Side-chain swaps in a minibinder against HrtA

The binder covered a largely hydrophobic surface, built from loops, strands and helices and bordered by polar and charged side chains, on the bacterial putative hemin import ATP-binding protein HrtA. Every structure and binding effect described here was predicted by computation, not measured.

Target sequence: MKNVLVCRGITKSYGSGDLVEQVLKRVDLEFSQGQASVLVGPSGSGKTTLLSILGCLLAPSNGELLVENNPVNFSDKSSLTEVRRQKLGFIFQQAQLLPFLTIDDNLSVIGRNAGMAQPDIDQRVNMLLDRLQLQPLRHKYPSQLSGGQRQRVAIARALLHRPSIVLADEPTAALDWNTGKTVVELLLEQARIENAVLVVVTHDTRMLPLFDRILSIADGLLVERQQTAATENTFYTETNLDHPPGF

Starting binder, 63 residues: MELDDFDTSDRYPKNLKTLEEALELFKKAREDGDPVVEETVRAFLEWFKEEIEKRKEAKKLNQ

Structure prediction before any mutation:
């Protein structure tokens, strides 16, 4: 299935009467498997609002969100919980790991929540800890990890249940540049391996060349920017995945 | 049966303090309207309940 996440005429407004503020004016947008998109825009532009709607955390005012060709029912909380449980992985500025659990138990909880069989959970945890170079840390608690290490665990957690969509909200904002760049590069690599949709919100324009698509939002309207030549030289090589992003 | 009797794997909390911390975080996540944290902590609490019930059933069958 080519398009995994689809916005059709999405709007979002707050307030009523004379005090209505339209934060998203009309968003028509599609995301394909294995595609990594970065969403940028000035403060108050609607980028966090859009990401929250994509994450089934905030209902749109109008329009429709489809996940794997199924309309999301924002009026049914248990339905939203099921979409988040099965289809979505989340990475936040603060990793939000459960502080009373070891790293491997933080991952295992996600698999149990998704209904995975225990042997599959064990194998999946072991593989992700290897791929993210976290095996030495597996029995540690979050407080024993650096910020960059906690974000790498958050990447593993977001991917544990094999979601079709990964959403990251300012995943490097609390990190220095070198650590943050490494974390984003790992996230991009892992999302590609998993053939997941990746959408990252950031204010750090230095990250833009790392992504397949650059989406800019201003005054509630979204436009797509062209990929730079420098990014093209480092990312675009030979691939047999889905169609290239853009148009 | 005591919580300290759970020694089958690293995945299970071994003390009451861990359960108390999880319940406090669950309550706070619900109050704050944070569904991702709430759902994650709920999954842990359900896992914990399941392990308690398994131990009760195993003890019952051994009687």

The binder's first helix rested on target Phe100, while its second helix made the remaining contacts. Each trial was compared with the baseline, meaning the best design up to that point.

Trial 1 made the swap Glu50→Lys in the second helix, where the glutamate formed a salt bridge with target Arg112. Predicted binding was essentially unchanged, and the baseline stood. The lysine found no lasting partner, which suggested that the bridge was dispensable in this setting.

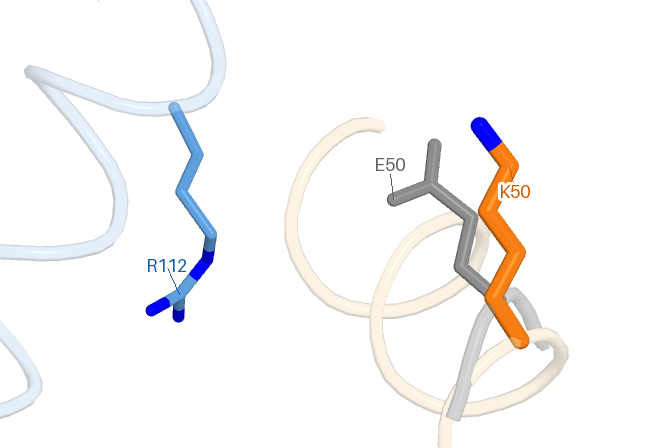
Glu50→Lys beside target Arg112, with the old side chain in gray, the new one in orange and the target residue in blue. In every panel, a dashed line is a polar contact in that particular model; only those that persist from model to model count as bonds in the text.

Trial 2 tried Phe26→Tyr at a first-helix position with no persistent target contact. It came out ahead in the prediction and became the baseline. The tyrosine also stayed off the target, but binder Trp47 gained a contact with target Ser108, so the added hydroxyl may have acted indirectly on how the helices sat.

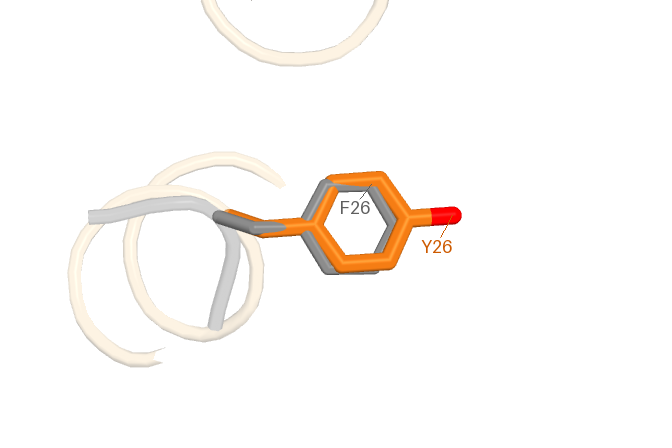
Phe26→Tyr, with no target residue near enough to draw.

Trial 3 put a neutral amide in place of the acid paired with target Arg112, through Glu50→Gln. Predicted binding was reduced, so glutamate stayed. The glutamine held no regular contact, and binder Trp47 lost its packing against target Asp105, Ser108 and Val109. Since lysine had also broken the bridge, the disturbance around Trp47 seemed the likelier cause.

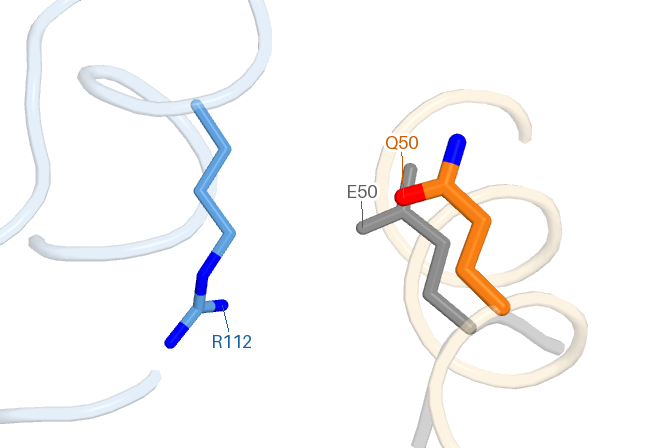
Glu50→Gln next to target Arg112.

Trial 4 introduced Pro35→Ile at the start of the second helix, where the proline lay against target Leu57 and Arg84. The modelled interface improved, and the swap was carried forward. The isoleucine touched only Leu57 in this model, and binder Val36 now reached that leucine too. A branched hydrocarbon plausibly fitted this greasy patch better, although freeing the backbone from the proline ring might also have mattered.

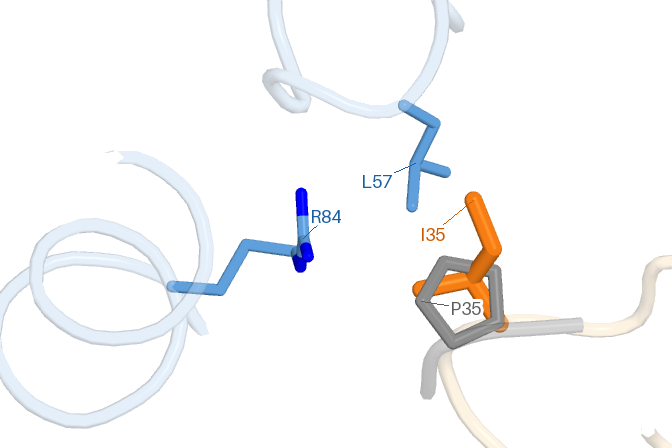
Pro35→Ile with target Leu57 and Arg84.

In trial 5, Leu25→Lys replaced a first-helix leucine that only grazed target Leu98, Pro99 and Phe100. The swap was predicted to be tolerated, without displacing the baseline. The lysine leaned on Phe100, and binder Val41 met target Leu98. The hydrocarbon stem of lysine probably stood in for leucine.

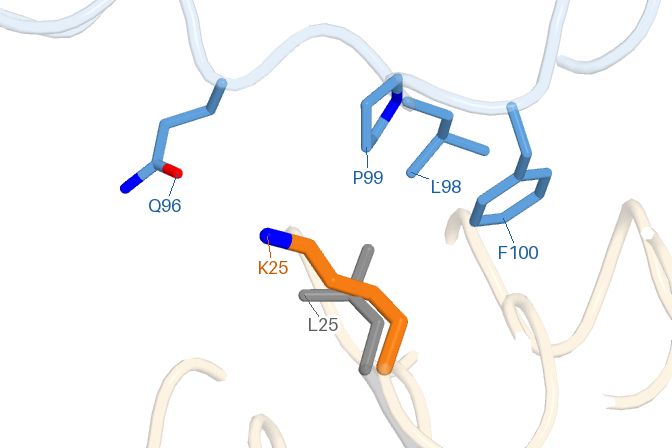
Leu25→Lys near target Gln96, Leu98, Pro99 and Phe100.

Trial 6 exchanged the salt-bridge partner of target Arg112 for an aromatic residue, with Glu50→Trp. This variant was expected to be a much weaker binder and was dropped. The tryptophan merely brushed Arg112. Its bulk may have suited this polar edge poorly, but the contacts did not explain the size of the loss.

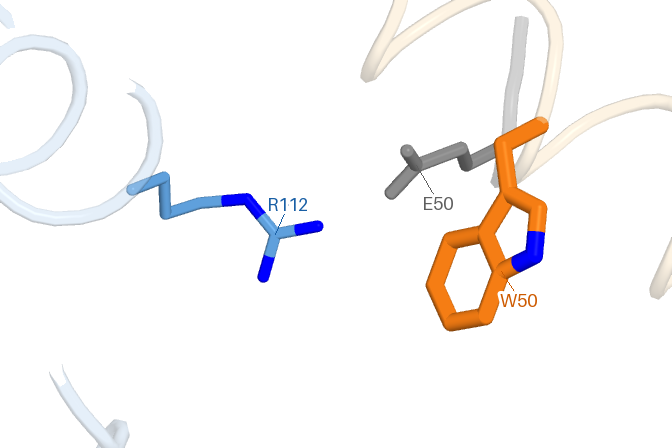
Glu50→Trp alongside target Arg112.

Trial 7 tested Val36→Tyr in the second helix, where the valine nestled against target Leu57, Phe90 and Phe92. The prediction put it about level, and valine stayed. The tyrosine kept both phenylalanines, gave up Leu57, and reached target Arg157 with packing and a hydrogen bond. Gain and loss apparently cancelled.

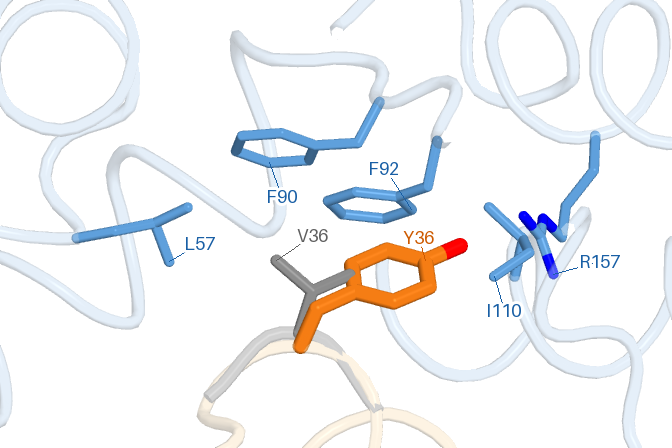
Val36→Tyr among target Leu57, Phe90, Phe92, Ile110 and Arg157.

Trial 8 combined Arg11→Leu in a binder loop with Asn15→Lys in the first helix; neither original residue consistently touched the target. Predicted binding was improved, and both swaps entered the baseline. The new side chains made no lasting target contact either, leaving the gain unexplained and neither swap individually creditable.

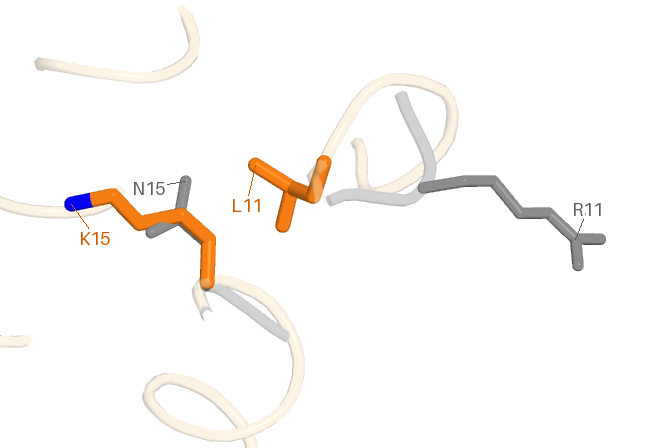
Arg11→Leu and Asn15→Lys, with the old binder overlaid on the new pose and no target residue close enough to show.

Trial 9 placed Thr40→Phe in the second helix, where the threonine touched target Leu98. The modelled interface was about as good as before, and the baseline was kept. The ring retained Leu98 and extended to target Ile110 and Arg157, but binder Ile35 lost a contact it had by then made with target Arg84. Fitting the ring may have cost as much as it brought.

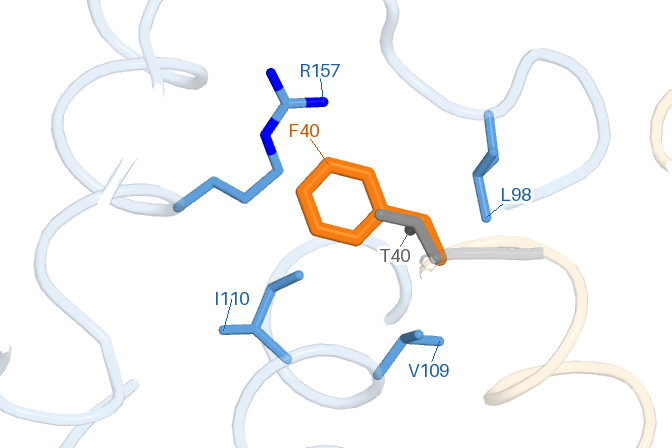
Thr40→Phe with target Leu98, Val109, Ile110 and Arg157.

In trial 10, Ile35→Val shortened the side chain lying against target Leu57 and Arg84. Predicted binding hardly moved, so isoleucine remained. The valine held on to Leu57 alone, consistent with a branched hydrophobic residue at that leucine being sufficient.

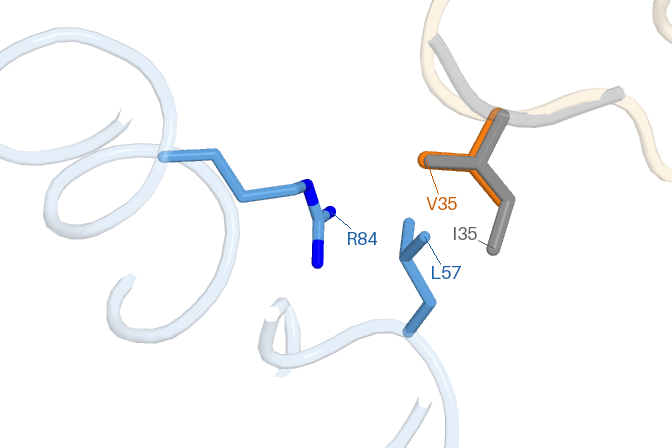
Ile35→Val beside target Leu57 and Arg84.

Trial 11 paired Leu25→Tyr with Phe44→Tyr. The leucine now rested on target Phe100, and the second-helix phenylalanine on target Phe100, Leu101 and Val109. The pair came out roughly even in the prediction and was not adopted. Binder Tyr25 spread over target Leu98, Pro99 and Phe100, while Tyr44 let go of Val109. Elsewhere, binder Glu21 and Val41 gained contacts as Thr18 and Ile35 lost some, suggesting a rearrangement with no net benefit.

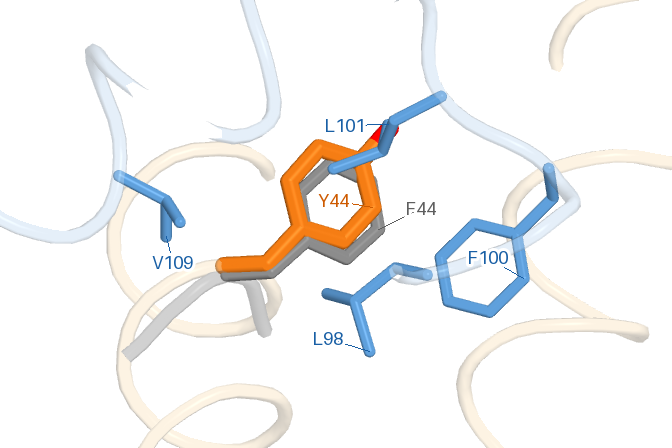
Phe44→Tyr with target Leu98, Phe100, Leu101 and Val109.

Trial 12 made Ala22→Met and Ala43→Leu, one in each helix, where the alanines sat against target Phe100 and Asn113, respectively. Together they were predicted to be severely damaging and were discarded. The variant could not be placed reliably on the target, so its contacts were unknown. One or both sites probably lacked room for a larger side chain.

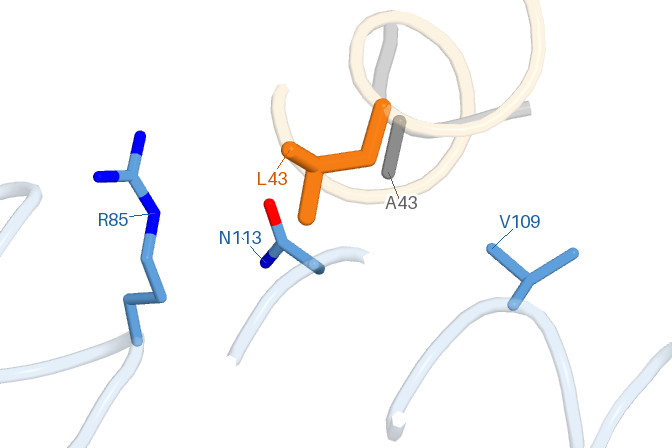
Ala43→Leu, with the variant overlaid on the earlier design's pose, near target Arg85, Val109 and Asn113.

Trial 13 repeated Val36→Tyr on the baseline carrying Leu11 and Lys15, with the valine still touching target Leu57, Phe90 and Phe92. Predicted binding was again about unchanged, and valine was retained. The tyrosine made the same apparently even trade, losing Leu57 for packing and a hydrogen bond with target Arg157.

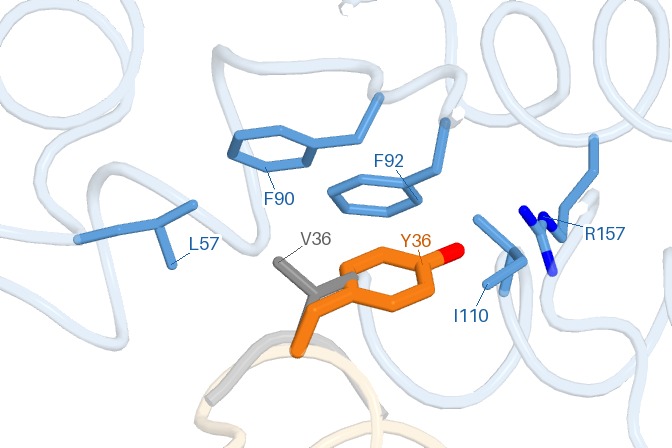
Val36→Tyr surrounded by target Leu57, Phe90, Phe92, Ile110 and Arg157.

Trial 14 joined Leu25→Tyr to Glu39→Arg. The leucine touched target Phe100, while the second-helix glutamate lay against target Thr81, hydrogen-bonded to it and formed a salt bridge with target Arg84. The modelled interface deteriorated sharply, and neither swap was kept. Binder Arg39 still touched Thr81 but made neither polar interaction, and Tyr25 sat much as in trial 11. Because that tyrosine had been tolerated there, a positive charge facing Arg84 was the likelier culprit, though it was never tested alone.

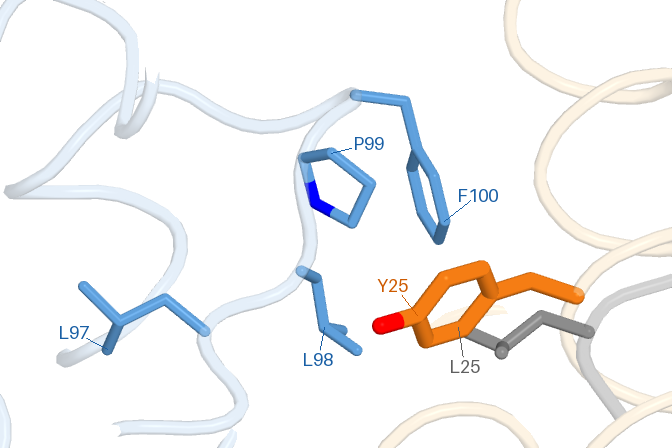
Leu25→Tyr near target Leu97, Leu98, Pro99 and Phe100.

Trial 15 took Phe44→Tyr by itself, at the ring contacting target Phe100, Leu101 and Val109. It was predicted to be tolerated, with no clear advantage, and phenylalanine stayed. The tyrosine kept the same partners, implying that the ring did the work and the hydroxyl added little.

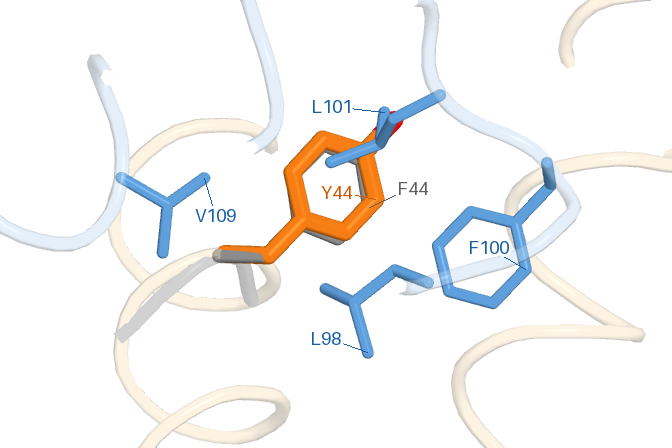
Phe44→Tyr alone, beside target Leu98, Phe100, Leu101 and Val109.

The best design overall was the baseline from trial 8, carrying Arg11→Leu, Asn15→Lys, Phe26→Tyr and Pro35→Ile. It came out far ahead of the start in the prediction, with a confidently modelled interface.

Final binder: MELDDFDTSDLYPKKLKTLEEALELYKKAREDGDIVVEETVRAFLEWFKEEIEKRKEAKKLNQ

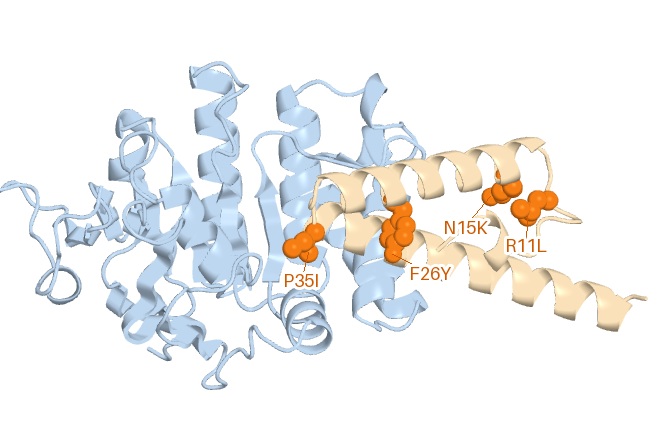
The whole final complex, with the target in pale blue, the binder in pale orange and side chains that differ from the start as orange spheres.

Against this target, the predictions favored a hydrophobic helix face with acidic residues at its edges. On the binder, that meant isoleucine or valine at 35 for target Leu57, valine or tyrosine at 36 for target Phe90 and Phe92, and an aromatic ring at 44 for target Phe100, Leu101 and Val109. Binder Trp47, never varied, covered target Ser108, Val109 and Arg112. Binder positions 25 and 40 accepted other side chains without predicted gain, while Tyr26 and the Leu11 and Lys15 pair helped without steadily touching the target.

The predictions also favored keeping binder Glu39 opposite target Thr81 and Arg84, and Glu50 near target Arg112, although lysine was tolerated at 50. They argued against glutamine and especially tryptophan at 50, against enlarging Ala22 and Ala43 together, and probably against a positive charge at 39.